The target is a bacterial DUF1572 domain-containing protein, and the sequence here may be just one domain of it. Its site is a largely helical surface, with a hydrophobic strip bordered by polar and charged side chains.

Target sequence: MTATGNPALLDIARRRLVTHQAGQVRTCLQALNDGQLWWRANEESNAVGNLVLHLCGSTHFYIGHGVGNSGYVRNRDAEFAEPGPVAKSDLLARFDAAMTEADRVLSDVDPAHLDETTDRAGKTATYAELILNQVLHFTAHTGQIVFATKLIQTRIIHEVWKTTPHE

Starting binder, an 80-residue minibinder: MFPDPNMTIAERRARLQRLVDKNESDPDFSGPAGQRVLAFLRRVLAQLDFLGDSNAETALDTGEMLLEWYMDRVARRRRR

This is the structural model for those sequences.
């Protein structure tokens, strides 16, 4: 039978989200100092810190509440409005909590119920759609975080930081 | 049906685009659930230009899995 006739969807979602992509995000957080976490390339760009808060909030909302019925009340605007600096250790703790919740919720899903629908996340979707939509959404922002981290950590950017007075 | 391990990201992208194009006029995709699946696949395709290889593979995996899941759901509901 096909991969959808077993828990492959859930297993892949957990590995891609909780292990692979979360690992990339954690590596970026460890590599950046508090100032770099809240640096923006321009007024229309997001800081890495805001993207991490957004990943936490969206994961709590779509997985924790949408799939797991946690009761989480999301404030999306606050995720992007935070000016920082929220300490790196606090960001890591919030991120780890969101990933722990997501892993628990996904481990509890019965694969036979992936066809079931819910509107808890603000629109009607099946559980399969909610889960894969969050994995895809997470992937896009992980790419943004990795790109921004590499930009900040490049020799050109790094040398600019070193030569900036008062830093 | 799972991706041929020898397929490149570019080949998987092209195949997914062809599946989207084919299914746009398929009655199985005309309802709300089918339209959501097609919209998801279009989002996968749009993101690939901005992702490194590992994350591009994850994005393609999600699209291919959702499409396969949806087609399986359609087939099951027809068997009554």

The binder's second and third helices lie across the target's L9, I12, L132, V135 and L136, with the target's R16, D115 and E129 around the edge. Every structure here, and every verdict on binding, comes from computation rather than measurement. All swaps are in the binder.

## Trial 1: A33->K

The binder carrying A33->K is predicted to bind comparably to the starting design. A33, on the second helix, only grazes the target's E129. Lysine could in principle pair with that acid or with the target's D115, but it merely brushes them and T126. A few contacts shift elsewhere to no net effect, and the swap is dropped.

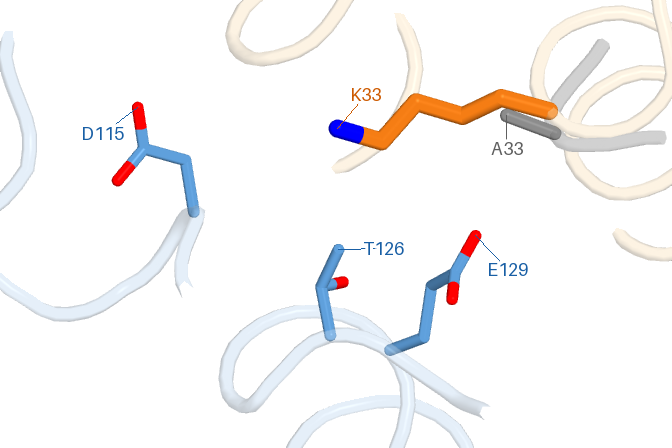
A33->K near the target's D115, T126 and E129, with the old side chain gray, the new one orange and target residues blue. The close-ups each come from a single predicted structure, whose polar contacts are dashed; the text goes by what most predictions agree on, which may be fewer bonds.

## Trial 2: D72->E

What D72->E does to predicted binding is essentially nothing. This third-helix position skims the target's N-terminal T2 and T4, and the longer acid skims only T4. The binder's W69 loses its hydrogen bond to the target's D115, without apparent cost. We keep the starting design.

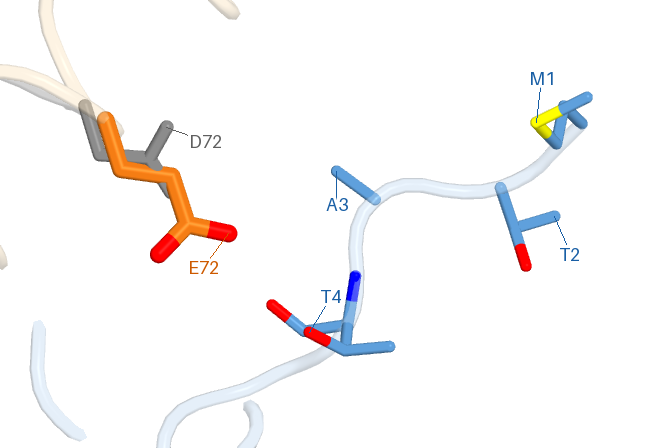
D72->E beside the target's T2 and T4.

## Trial 3: N55->F + R73->Y

Applied together, N55->F + R73->Y are predicted to be severely detrimental. At opposite ends of the third helix, N55 had hydrogen-bonded to the target's Q24 and touched T139, while R73 lay against the target's D115. Aromatic rings may suit these polar surroundings poorly, but the variant cannot be placed reliably, so there are no new contacts to read. Neither swap is kept.

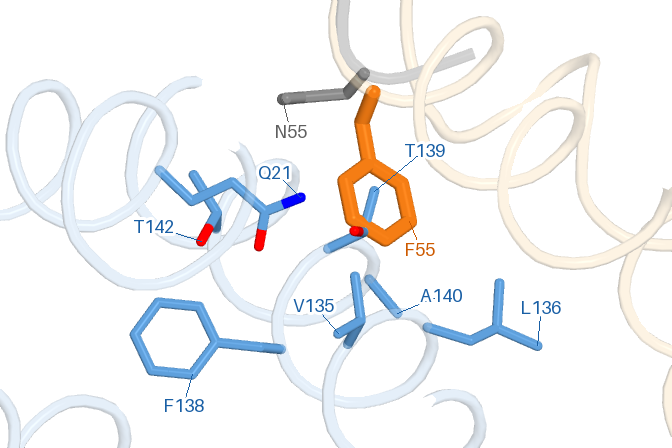
N55->F, with the variant laid onto the earlier design's pose, near the target's Q21, T139 and T142.

## Trial 4: F40->I

Under F40->I, the computed affinity moves upward. The phenylalanine, on the second helix, rested on the target's L132, N133 and L136; isoleucine sits against E129 and N133 instead. Elsewhere the binder's S54 gains a hydrogen bond to the target's H20, and its T62 comes off V135. Since position 40 gives up hydrophobic contact, my guess is that a smaller side chain lets the helices settle better. This becomes the best design so far.

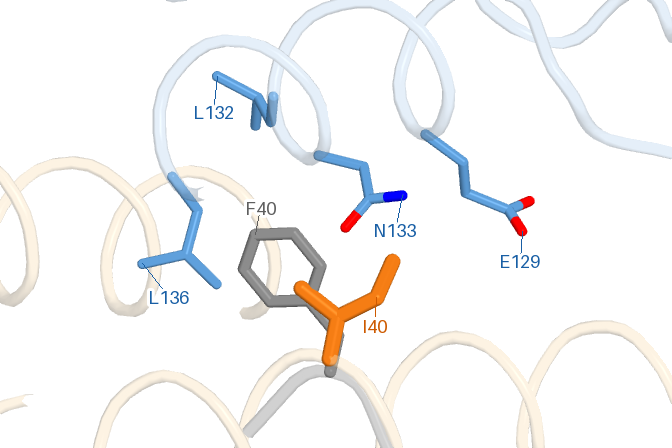
F40->I among the target's E129, L132, N133 and L136.

## Trial 5: I40->L + R43->I

What I40->L + R43->I produces is weaker predicted binding than the best design so far. Leucine keeps the contact with the target's N133 but loses E129. One turn along, isoleucine still meets the target's L136 but cannot make arginine's hydrogen bond to N133. Either loss could be responsible, and both swaps are discarded.

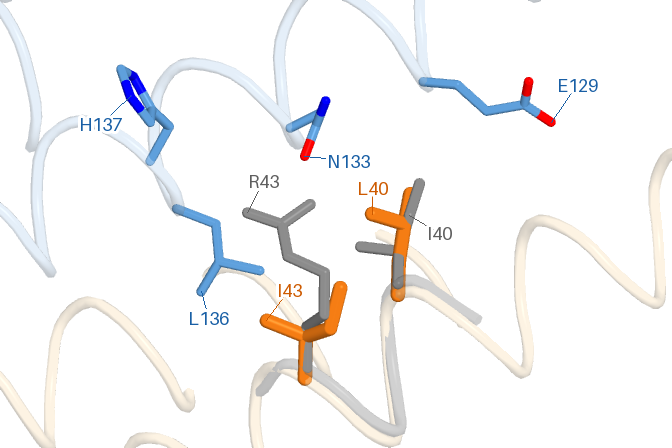
I40->L + R43->I facing the target's E129, N133 and L136.

## Trial 6: W69->Y

Computationally, the W69->Y binder compares very unfavorably with the best design so far. The third-helix tryptophan lies against the target's L9, D115, T126 and A128, and hydrogen-bonds to D115. Tyrosine loses T126, yet adds L114 and bonds to both the side chain and backbone of D115. Those contacts hardly explain so large a drop; perhaps the broad indole fills the space better. W69 stays.

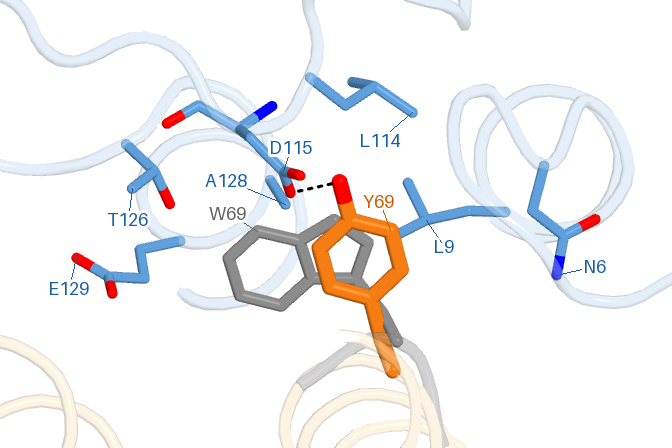
W69->Y among the target's L9, L114, D115, T126 and A128.

## Trial 7: Q47->P

What Q47->P does to modelled binding is reduce it. Glutamine lies over the target's L136 and A140, whereas proline makes no lasting contact. Proline also lacks the backbone NH that a helix relies on, so it may disturb the second helix as well as uncovering those residues. We keep the glutamine.

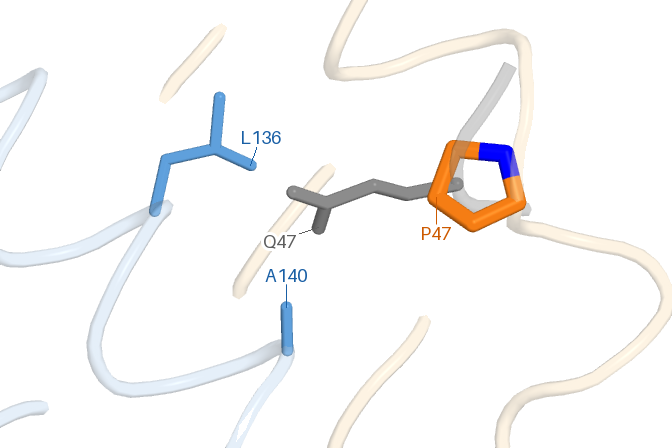
Q47->P opposite the target's L136 and A140.

## Trial 8: R73->E

Applied to this binder, R73->E is predicted to be detrimental. Both side chains lie against the target's D115, but glutamate puts a negative charge beside another. The binder's W69 also loses its hydrogen bond to D115, while picking up L114. Repulsion is the natural reading, and R73 stays.

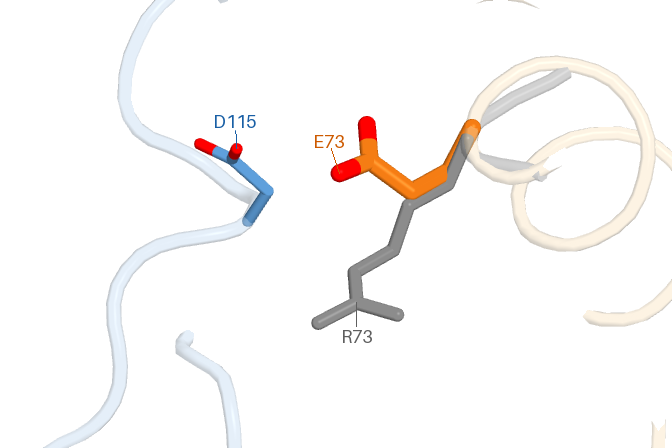
R73->E next to the target's D115.

## Trial 9: N55->T + W69->M

Under N55->T + W69->M, the expected affinity falls steeply. Threonine touches the target's T139 just as asparagine does. Methionine keeps the target's L9 and A128 and adds L114, but gives up T126 and D115, hydrogen bond included. The binder's I40 and S54 also lose their contacts with N133 and H20. Given the tyrosine result I suspect position 69, though the pair does not isolate it. Neither swap is kept.

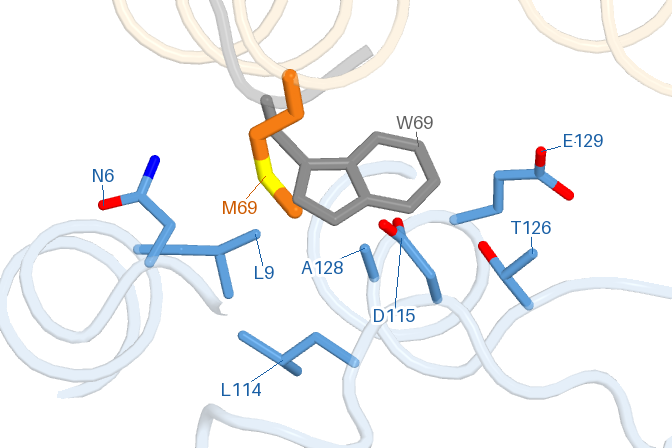
W69->M among the target's L9, L114, D115, T126 and A128.

## Trial 10: R36->K + R43->K

What R36->K + R43->K produces is much weaker binding in the prediction, although both second-helix charges are preserved. K36 retains the salt bridge to the target's E129 and adds a hydrogen bond to the backbone of T124. K43 scarcely reaches the target's N133 and L136, where arginine had bonded to the first and leaned on the second. Charge alone seems insufficient, and arginine's reach and flat guanidinium may matter. Both arginines stay.

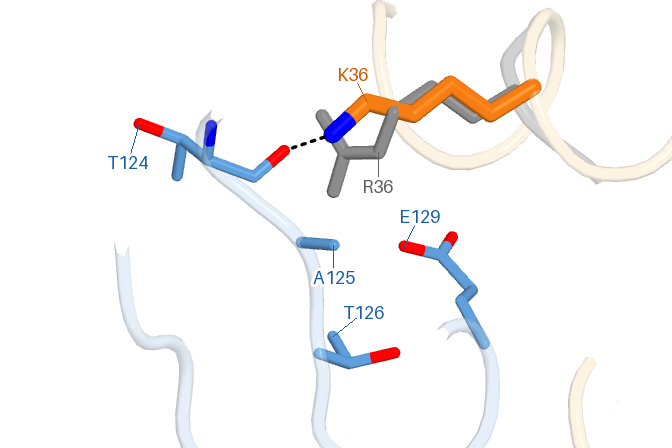
R36->K beside the target's T124 and E129.

## Trial 11: R36->A + R43->Q

Computationally, the binder carrying R36->A + R43->Q fares far worse than the best design so far. Alanine cannot form the salt bridge to the target's E129, and glutamine only brushes its N133 and L136. The binder's W69 also loses its bond to D115. Releasing both second-helix anchors is a plausible cause, though we cannot divide the cost between them. The variant is set aside.

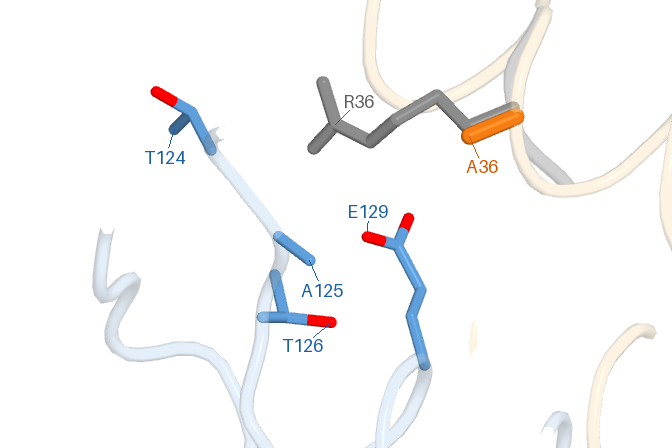
R36->A opposite the target's T124, T126 and E129.

## Trial 12: R36->Q

What R36->Q does to predicted binding is reduce it sharply. Glutamine is polar but neutral and shorter, and it trades the salt bridge and close packing with the target's E129 for glancing contact with K123 and E129. Here position 36 is isolated: losing this arginine is costly even with R43 intact, probably because E129 loses its partner. R36 stays.

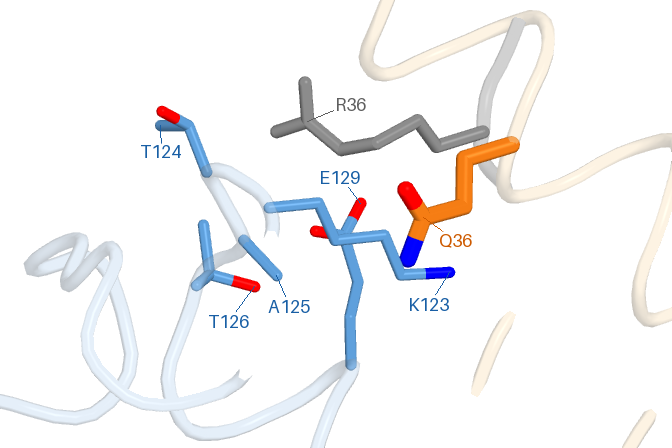
R36->Q near the target's K123 and E129.

## Trial 13: D61->H + R73->K

Applied together, D61->H + R73->K are predicted to be detrimental. Histidine still touches the target's R16 but loses aspartate's salt bridge, while lysine lies against the target's D115 much as arginine does. The binder's E57 picks up a bridge to R16, apparently without making up the difference. The lost charge at 61 is the more visible suspect, but lysine is not cleared. Both swaps are dropped.

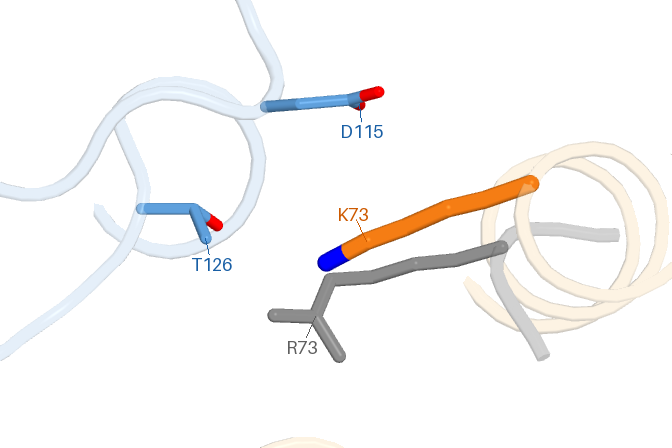
R73->K beside the target's D115 and T126.

## Trial 14: R43->H + M65->W

Under R43->H + M65->W, the modelled affinity drops a long way. Histidine loses hold of the target's N133 and L136. On the third helix, methionine had nestled among the target's A8, L9, I12 and L132; tryptophan loses I12. The whole binder shifts, pulling its Q47 off L136 and its W69 off L9. Crowding by the indole and the missing arginine could both contribute, and neither swap is kept.

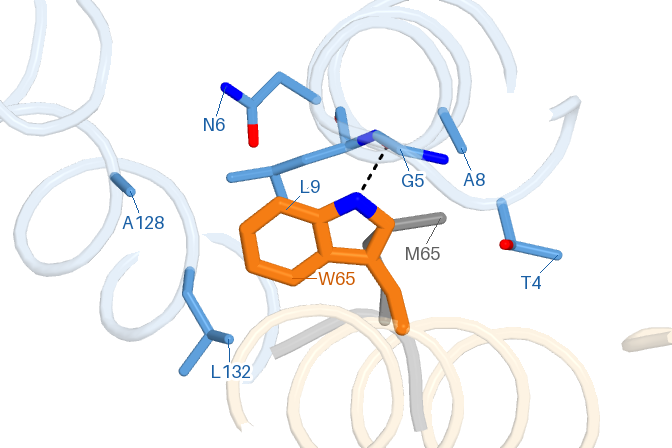
M65->W among the target's A8, L9 and L132.

## Trial 15: N55->D

What N55->D produces is weaker computed binding. Both residues touch the target's T139, so the contacts offer no explanation. Possibly a charge is costly to shield from water here, or the amide's ability to donate hydrogen bonds is useful. We keep the asparagine.

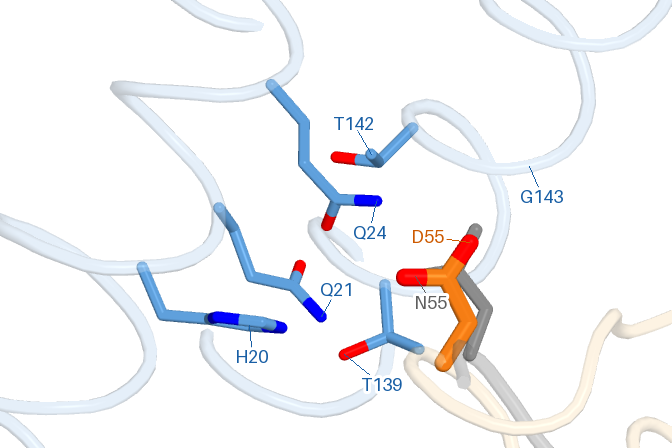
N55->D near the target's H20, Q21, Q24 and T139.

## Trial 16: I9->P + M65->L

Computationally, the binder carrying I9->P + M65->L compares favorably with the best design so far. Position 9, in the binder's first helix, has no persistent target contact before or after. L65 keeps the target's L9, I12 and L132 and lets go of A8. Leucine is less flexible than methionine and may fit this greasy patch at lower cost, but proline could equally be helping through the binder's own fold. Both swaps are carried forward.

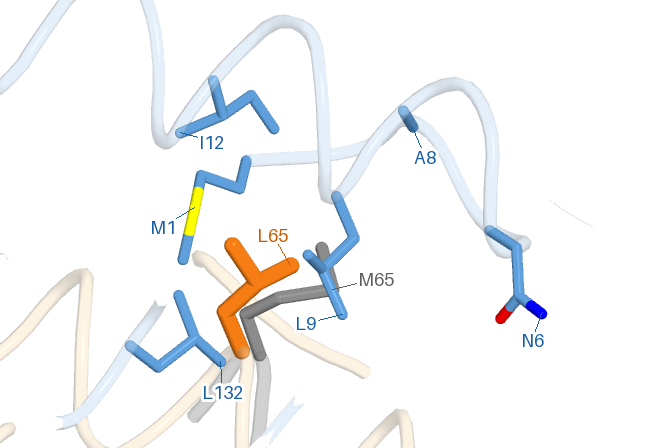
M65->L among the target's A8, L9, I12 and L132.

## Trial 17: A59->I + R76->E

What A59->I + R76->E does to expected binding is reduce it greatly. On the third helix, isoleucine makes firm contact with the target's T139, which alanine only grazed. Glutamate abandons arginine's salt bridge to the target's D115 and just brushes T2. The binder's Q47 gains contacts, but its L65 comes off L9 and L132. Either the charge reversal or wedging by the larger residue could be at work, and both swaps are discarded.

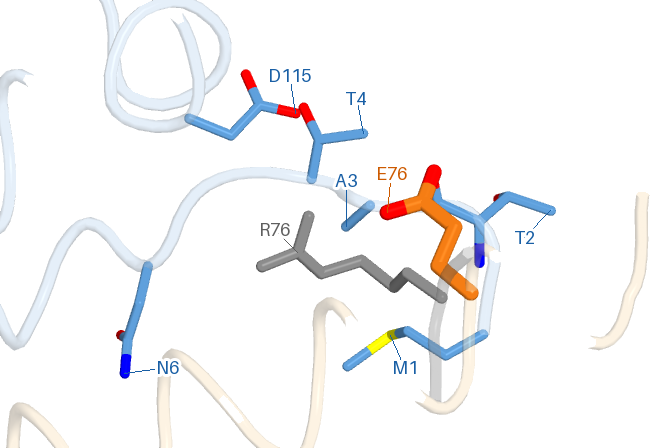
R76->E near the target's T2 and D115.

## Trial 18: P3->L + T62->V

Applied together, P3->L + T62->V are predicted to be beneficial. In the binder's N-terminal loop, proline had rested on the target's M1, whereas leucine only skims its T2 and I12. Valine replaces threonine's hydroxyl with a methyl and contacts the target's V135 as well as L132, which makes chemical sense on a hydrophobic strip. The binder's L51 and N55 gain contact with T139 and its E57 bridges to R16, while hydrogen bonds to the target's Q24 and H20 are lost. Both swaps are kept, and neither can take sole credit.

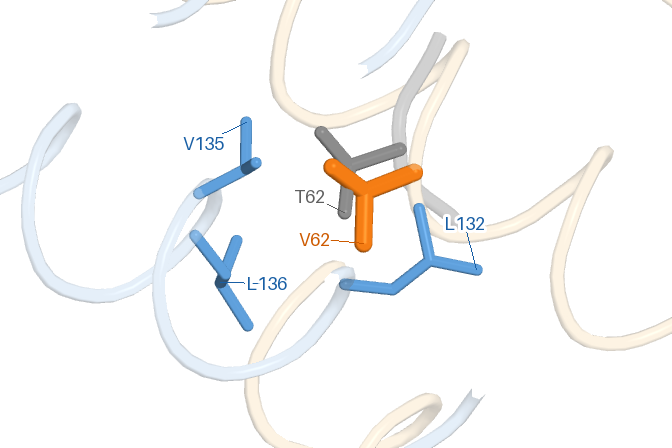
T62->V facing the target's L132, V135 and L136.

## What this target wants

The best design overall carries P3->L + I9->P + F40->I + T62->V + M65->L. It is predicted to bind far better than the start, with a confidently modelled interface.

Final binder: MFLDPNMTPAERRARLQRLVDKNESDPDFSGPAGQRVLAILRRVLAQLDFLGDSNAETALDVGELLLEWYMDRVARRRRR

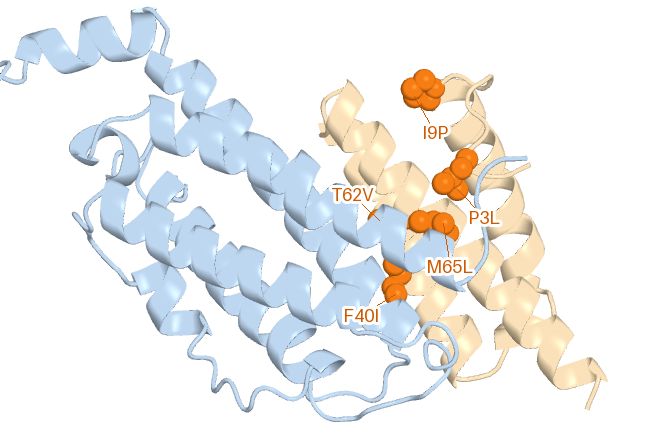
The final complex, with the target pale blue, the binder pale orange and side chains that differ from the start as orange spheres.

The predictions favor medium-sized aliphatic side chains in the middle of the interface. The binder's V62, L65 and L66 cover the target's L9, I12, L132 and V135, and its V44 and Q47 cover L136. At binder position 40, isoleucine is preferred to phenylalanine, the only gain traced to a single swap. Position 69 favors tryptophan, and even a well-bonded tyrosine is a poor substitute.

Around the rim, the predictions favor complementary charges and hydrogen bonds: binder R36 against target E129, R43 against N133, R73 and R76 near D115, E57 and D61 against R16, and a neutral N55 beside Q21 and Q24. The case for R36 is direct, while those for R43, D61 and R76 rest on paired swaps, and E57 is supported only by its contacts. Binder positions 33 and 72 tolerate the changes tried.

The predictions argue against acids near the target's D115, aspartate at binder position 55, proline at 47 and shortening the second-helix arginines. More tentatively, they also discourage bulky additions at 59 or 65.